The target is a protein of the polyketide cyclase/dehydrase family, or possibly one domain of it. The site is a largely nonpolar, methionine-rich surface where strands and loops meet a helix that carries some positive charge.

Target sequence: MALAKVSKEFPVAPDRVWTVLTDPHRFEQWLTVHTKWKELPPAQLSAGATMTEVLSIMGMANTITFTVVDYDAPNTTKFSGTGMAGAQISFTLTVTPQGDNNSLVTIDAEFISQMMVGAIGGAIERASTRELDASLTKLAGLLA

Starting design, a 63-residue helical minibinder: MSKKEYKEKKEMLEFNKKLLKKLKEQKKKADGDEKKRLDKEIKAAEEKINKLENIIKEYEKNN

The two are predicted to dock like this:
């Protein structure tokens, strides 16, 4: 198993952060692991929606069809799918209000696979954490 | 093993080969404790590649 969790405070109202964070058409502008959509999602997500995305971590591309398994606007949403070699992959995006004009954004990534035990899992966690931290920095720039 | 399992083993092999290449690239720039961590990760990837290659060769010999 590989787990990556990153957080960043944004001096931006929670609803504005949520609108940008959860718009899949904007992922190409800030989400560094996003390569492209093979099946474009609707701009407005809902539980049960599906989307097909090519992700890249450490230069290793993986095509995943995600299902939105939880959609609790404007607080949190979770996407889950299966990648190469049967790996289970999920992302949870959360906006926590820090007052009217400030937000804490959290991204949780989970990778469950026989390949991600021990030292190999540690390498993927480290790379994923770096990518997601960089992504939140880009998102802050986009919202500035 | 099944044909589905064989395909999954081949995907695992390709993943570990790519990972090994990236870890070796990172090691060239690393020092101290980072180098020791990368050495452990490199060894783990090499061991997995060897095991997967043996499993795959045995399947292909019999199919």
């Amino acid at each position: 198993m590989a787990l990556a969790k990153v957080s960043k405070e944004f001096p931006v109202a929670p609803d504005r952060v949520w609108t940008v964070l959860t718009d899949p058409h904007r992922f190409e502008q800030w989400l560094t692991v996003h390569t492209k959509w093979k099946e474009l999602p609707p701009a407005q997500l809902s539980a049960g929606a599906t989307m097909t995305e090519v992700l890249s971590i450490m230069g290793m591309a993986n095509t995943i069809t995600f299902t939105v398994v939880d959609y609790d606007a404007p607080n949190t949403t979770k996407f889950s799918g299966t990648g190469m070699a049967g790996a289970q992959i999920s992302f949870t995006l959360t906006v926590t209000p820090q007052g009217d004009n400030n937000s804490l954004v959290t991204i949780d990534a989970e990778f469950i696979s026989q390949m991600m035990v021990g030292a190999i899992g540690g390498a993927i966690e480290r790379a994923s954490t770096r990518e997601l931290d960089a992504s939140l920095t880009k998102l802050a720039g986009l919202l500035a | 093993m099944s044909k589905k399992e064989y395909k999954e083993k081949k995907e695992m092999l390709e993943f570990n080969k790519k990972l090994l290449k990236k870890l070796k690239e990172q090691k060239k720039k690393a020092d101290g404790d980072e180098k020791k961590r990368l050495d452990k990760e490199i060894k783990a990837a090499e061991e997995k590649i060897n095991k997967l290659e043996n499993i795959i060769k045995e399947y292909e010999k019999n199919n």

Every structure and binding outcome described here comes from computational prediction, and none has been measured.

On the binder's first helix, Phe15 sits among target Met60, Met84, Met115 and Ile124, while Glu11 hydrogen-bonds to the backbone of target Ala85. The second helix lies against the target's helix, where binder Glu41 forms a salt bridge with target Arg126. Each variant is made from the best design so far, and its changes carry forward only if it scores above that design.

## Variant 1: positions 15 and 38

Binder Phe15 to Tyr adds a hydroxyl to the ring lying among the target's methionines, and Leu38 to Ala trims a side chain that grazes target Arg126. Predicted binding is reduced, and the binder cannot be placed reliably. Burying a hydroxyl in nonpolar surroundings may be costly, but the two changes are not separated here.

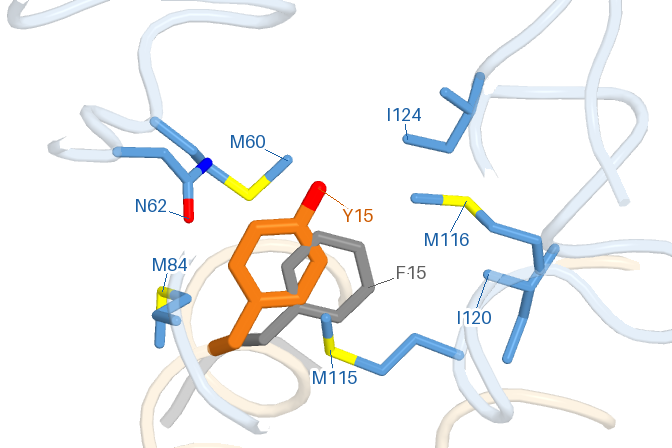
Phe15 to Tyr, with the old side chain gray, the new one orange, and target residues including Met60, Met84, Met115 and Ile124 blue. These views use one predicted model apiece and draw its polar contacts as dashes; the text goes by what most predictions agree on, which may be fewer bonds.

## Variant 2: positions 12, 15, 38 and 41

The binder takes Met12 to Phe, Phe15 to Val, Leu38 to Ala and Glu41 to Tyr. Met12 rests against target Gln114 and Met115, Phe15 fills the methionine cluster, and Leu38 and Glu41 both face target Arg126. This variant scores far below the starting design and has no trustworthy binding mode. Losing both the aromatic ring at 15 and the salt bridge could explain that.

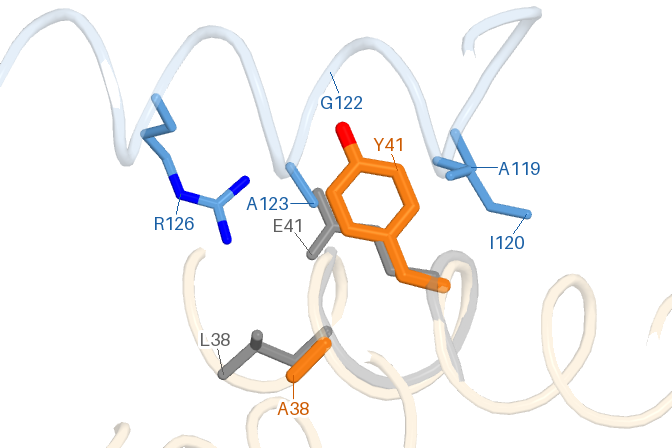
Glu41 to Tyr and Leu38 to Ala, overlaid on the earlier pose near target Ala119, Ala123 and Arg126.

## Variant 3: position 15

Binder Phe15 to Gly removes the side chain touching target Met60, Met84, Met115 and Ile124. The variant is predicted to bind worse. It docks differently, with Gly15 only brushing target Ala47. The ring probably anchors the original arrangement, and glycine may also loosen the helix.

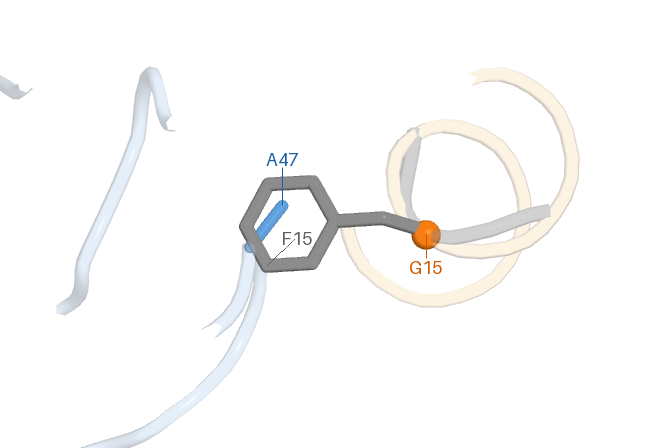
Phe15 to Gly near target Ala47, with the old binder overlaid on the new pose.

## Variant 4: position 48

Lys48 to Tyr replaces a residue on the binder's second helix that has no consistent target contact. The modelled interface improves, making this the best design so far.

Tyr48 lies against target Met115 and Ile120, so its ring plausibly extends the nonpolar patch around binder Phe15. Elsewhere, binder Lys9 gains a hydrogen bond to target Gln114 and binder Met12 reaches target Ala85, while binder Leu19 loses target Ile120.

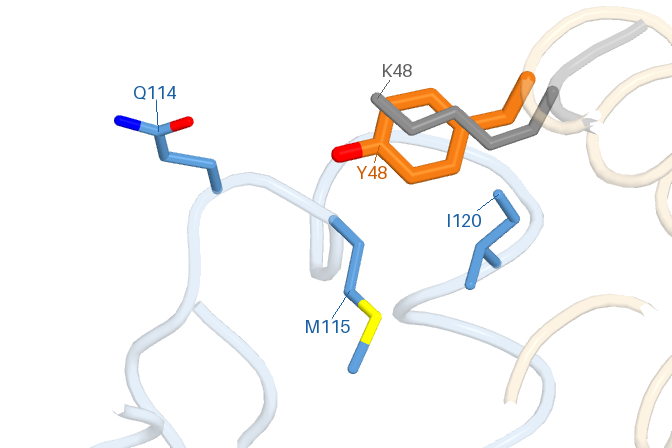
Lys48 to Tyr beside target Gln114, Met115 and Ile120.

## Variant 5: positions 11 and 22

Binder Glu11 to His comes with Lys22 to Gln. Glu11 touches target Met84 and hydrogen-bonds to target Ala85, while Lys22 leans on target Met58. The pair is predicted to diminish binding sharply. No dependable placement emerges, perhaps because histidine cannot reproduce the backbone hydrogen bond, though either change could be responsible.

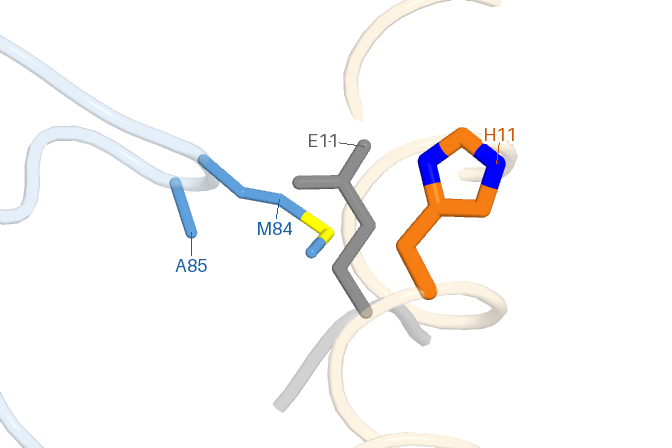
Glu11 to His beside target Met84 and Ala85.

## Variant 6: positions 8, 11, 26 and 48

Here the binder changes are Glu8 to Arg, Glu11 to Thr, Gln26 to Leu and Tyr48 to Phe. Both glutamates contact target Ala85, Gln26 skims target Met58, and Tyr48 covers target Met115 and Ile120. The result scores below the best design so far.

The binder shifts, with Arg8, Thr11, Leu26 and Phe48 meeting target Met115, Ala85, Met58 and Val117, respectively. Binder Asn16 gains a hydrogen bond to the backbone of target Met115, but those from binder positions 9 and 11 disappear. The new contacts apparently do not repay the losses.

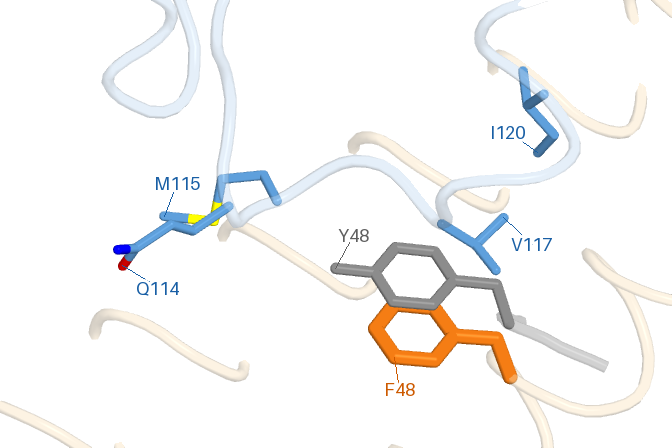
Tyr48 to Phe with target Gln114, Met115, Val117 and Ile120.

## Variant 7: position 8

Binder Glu8 to Tyr alters a residue resting on Ala85, in a target loop. Predicted binding is reduced. Tyr8 reaches both Ala85 and Gly86 of that loop, but binder Lys9 loses its hydrogen bond to target Gln114, which may outweigh the added contact.

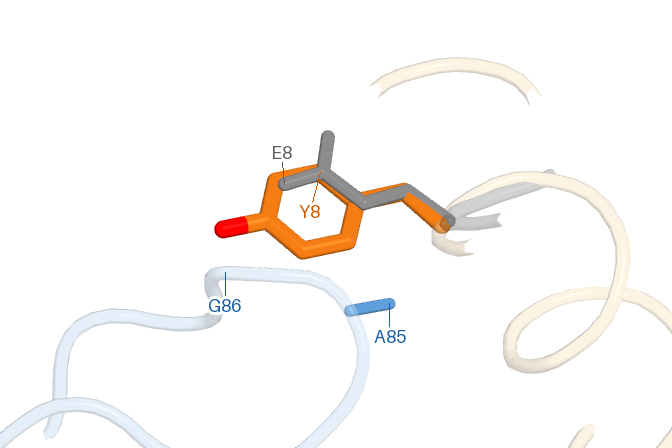
Glu8 to Tyr beside target Ala85 and Gly86.

## Variant 8: position 23

Binder Leu23 to Thr replaces a side chain with only glancing contact to target Met58 and Ala123. The modelled interface deteriorates badly, leaving the docking uncertain. Such light contacts do not explain this. Leucine may support the binder's own helices, which the more polar, beta-branched threonine would do less well.

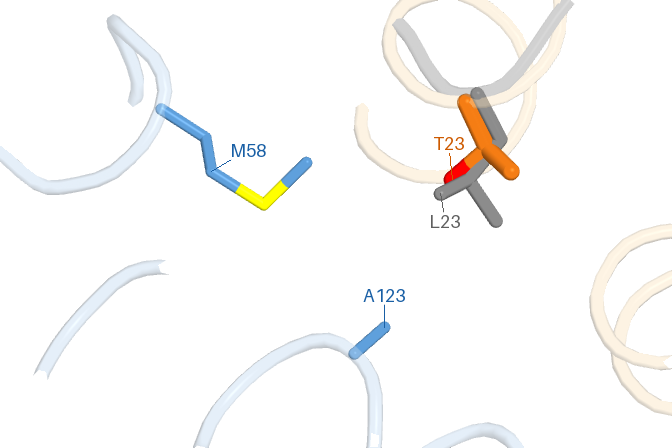
Leu23 to Thr, overlaid on the earlier pose near target Met58 and Ala123.

## Variant 9: positions 15 and 37

Binder Phe15 to Leu is paired with Arg37 to His. Phe15 occupies the methionine cluster, and Arg37 presses against the similarly charged target Arg126. The variant is predicted to bind far worse, with no credible arrangement of the complex. Any relief of repulsion seems insufficient, possibly because leucine fills the cluster less completely.

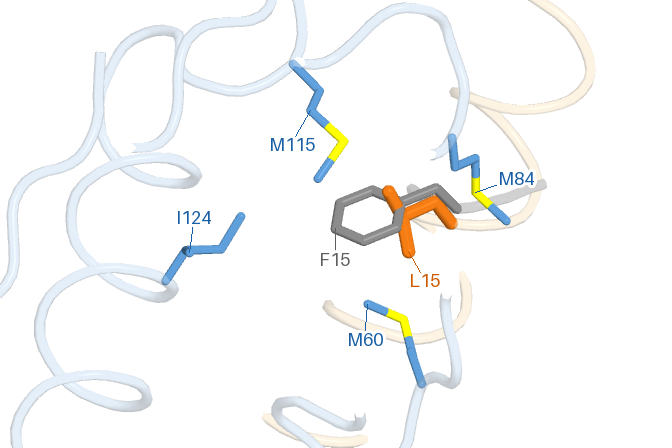
Phe15 to Leu among target Met60, Met84, Met115 and Ile124.

## Variant 10: position 15

Binder Phe15 to Tyr now appears alone, at the position touching the target's methionine cluster and Ile124. It is predicted to diminish binding greatly, and the binder's location becomes unclear. Since the only addition is a hydroxyl, the likely reading is that this spot lacks the room or a polar partner for it.

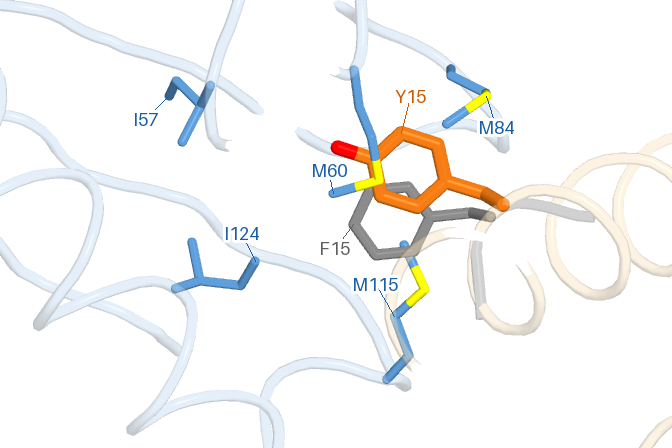
Phe15 to Tyr, overlaid on the earlier pose with target Ile57, Met60, Met84, Met115 and Ile124.

## Variant 11: positions 15 and 41

Binder Phe15 to Leu, in the methionine cluster, accompanies Glu41 to Ile. Glu41 touches target Ala119 and Ala123 and pairs with target Arg126. Predicted binding is much reduced, and no new contacts can be trusted. Both binder helices probably lose a foothold at once.

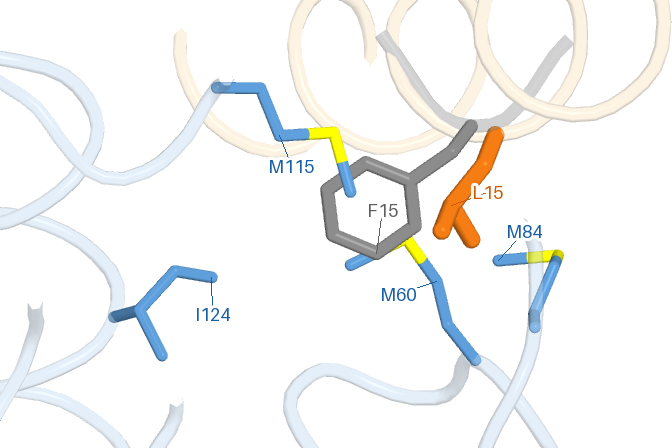
Phe15 to Leu, overlaid on the earlier pose among target Met60, Met84, Met115 and Ile124.

## Variant 12: positions 9, 18, 26 and 41

The binder receives Lys9 to Leu, Lys18 to Ile, Gln26 to Phe and Glu41 to Leu. In order, the old residues hydrogen-bond to target Gln114, rest on target Met60, graze target Met58 and pair with target Arg126. The modelled interface deteriorates severely, with no settled placement. Extra hydrophobic surface seems a poor substitute for these specific polar interactions.

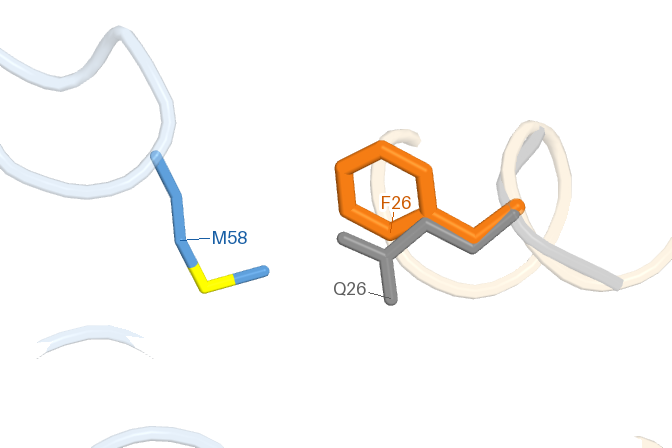
Gln26 to Phe, overlaid on the earlier pose beside target Met58.

## Variant 13: positions 8 and 11

Binder Glu8 to Tyr and Glu11 to Gln both affect contacts with target Ala85, including the hydrogen bond from Glu11. This variant scores far below the best design so far, and its geometry is unreliable. Glutamine can still form hydrogen bonds, so the carboxylate itself may matter, although Tyr8 complicates that inference.

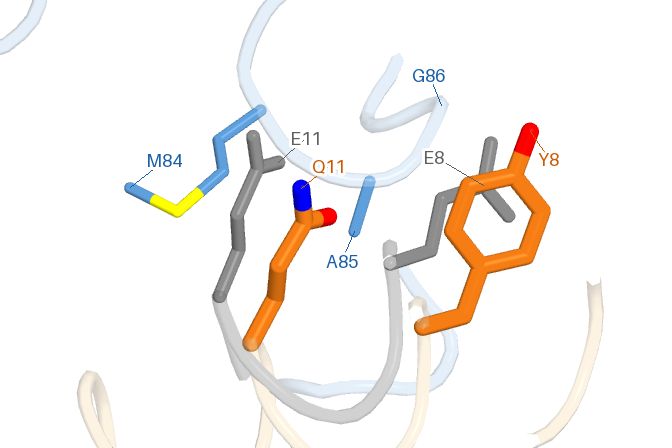
Glu11 to Gln and Glu8 to Tyr near target Met84, Ala85 and Gly86.

## Variant 14: positions 11, 18, 22 and 44

Binder Glu11 to Arg, Lys18 to Arg, Lys22 to Glu and Ala44 to Met replace residues touching target Ala85, Met60, Met58 and Ile120, respectively. Together they are predicted to diminish binding heavily. Without a convincing model of the complex, a lost hydrogen bond at 11 and crowding at 44 are only candidate explanations.

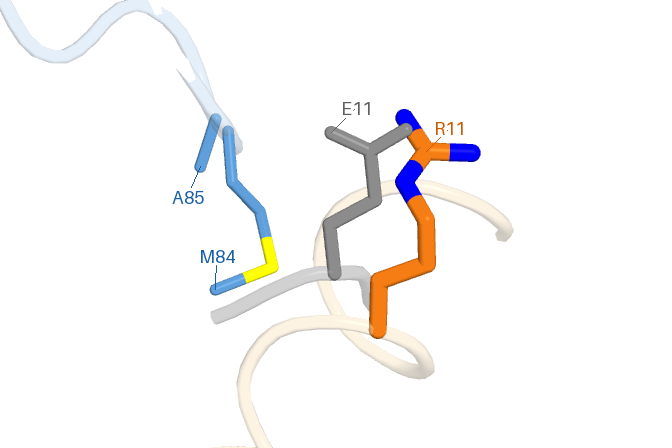
Glu11 to Arg beside target Met84 and Ala85.

## Variant 15: positions 15 and 41

Binder Phe15 to Trp enlarges the ring in the methionine cluster, and Glu41 to Lys reverses the charge paired with target Arg126. The variant is predicted to bind far worse and finds no well-defined position. Tryptophan may be too bulky, and lysine would be expected to repel the arginine.

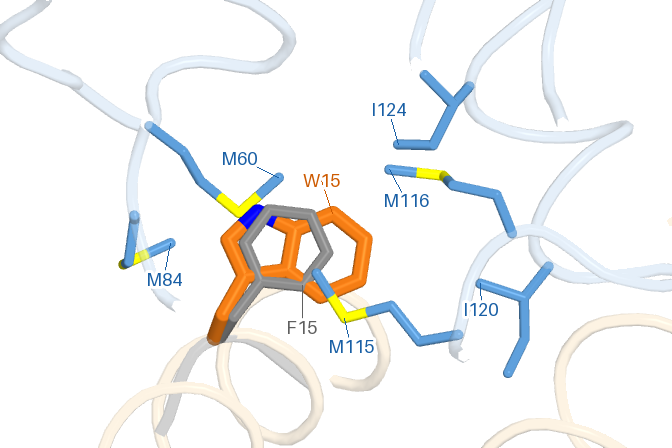
Phe15 to Trp, overlaid on the earlier pose with target residues including Met60, Met84, Met115 and Ile124.

## Variant 16: positions 8 and 18

Binder Glu8 to Tyr is combined with Lys18 to Glu. Glu8 contacts target Ala85, and Lys18 contacts target Met60. The pair is predicted to boost binding, so both changes carry forward.

Tyr8 covers target Ala85 and Gly86, and Glu18 keeps the contact with target Met60, though binder Ala44 loses target Ile120. This time the hydrogen bond from binder Lys9 survives. Comparison with variant 7 shows that Glu18 makes the difference when Tyr8 is present. Its target contact does not explain why, but it might steady the helix by pairing with nearby binder lysines.

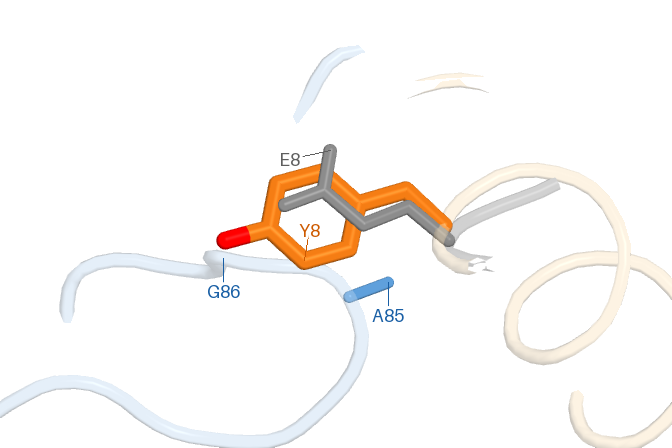
Glu8 to Tyr with target Ala85 and Gly86.

## Variant 17: position 45

Ala45 to Thr enlarges a residue on the binder's second helix that just reaches target Ile120. Predicted binding is greatly reduced, and the docking is no longer dependable. The slight original contact offers little explanation, although threonine generally suits helices less than alanine does.

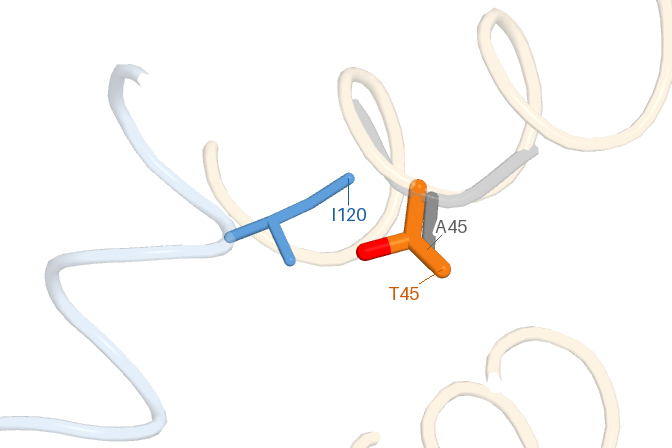
Ala45 to Thr, overlaid on the earlier pose beside target Ile120.

## Variant 18: positions 21, 26, 37 and 45

The binder changes are Lys21 to Ser, Gln26 to Glu, Arg37 to Met and Ala45 to Thr. Lys21 has no lasting target contact, Gln26 brushes target Met58 and Arg126, Arg37 lies against that same arginine, and Ala45 grazes target Ile120. Predicted binding is improved, and all four changes are kept.

Glu26 forms a salt bridge with target Arg126, while Met37 stays against it without a repelling charge. Ser21 still has no regular partner, and Thr45 only skims target Ile120. Better charge matching is the likeliest reason, though no change can be credited alone. Given variant 17, the effect of Thr45 evidently depends on context.

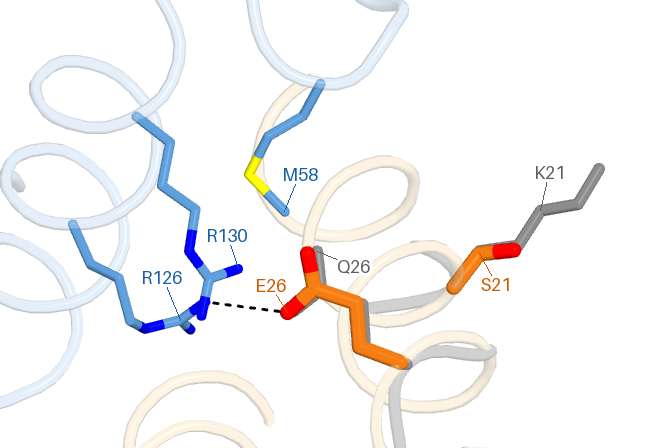
Gln26 to Glu and Lys21 to Ser, with target Met58, Arg126 and Arg130.

## The overall best design

Variant 18 is the overall best and is predicted to bind far better than the start, with a confidently modelled interface. It carries Tyr8, Glu18, Ser21, Glu26, Met37, Thr45 and Tyr48.

Final sequence: MSKKEYKYKKEMLEFNKELLSKLKEEKKKADGDEKKMLDKEIKATEEYINKLENIIKEYEKNN

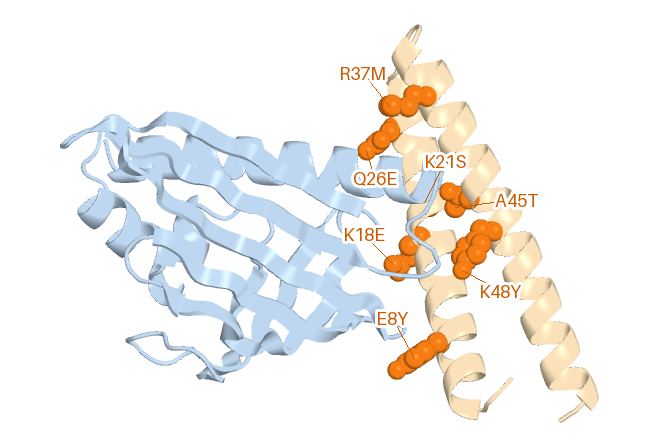
The final complex, with the target pale blue, the binder pale orange and side chains that differ from the start as orange spheres.

The predictions favor a nonpolar center built on binder Phe15 in the methionine cluster, with Tyr48 over target Met115 and Ile120, and binder Met12 and Leu19 alongside. Around it, they favor hydrogen bonds from binder Glu11 to the backbone of target Ala85 and from binder Lys9 to target Gln114. Target Arg126 is best matched by acidic side chains at binder positions 26 and 41, with an uncharged one at 37.

The models argue against replacing binder Phe15, since every variant with a smaller, larger or more polar residue there scores lower. They also disfavor threonine in place of binder Leu23, and giving up Glu11 or Glu41, although those glutamates change only in combinations. Overall, the favored binder keeps a close-fitting aromatic center and does not trade its polar rim for more hydrophobic bulk.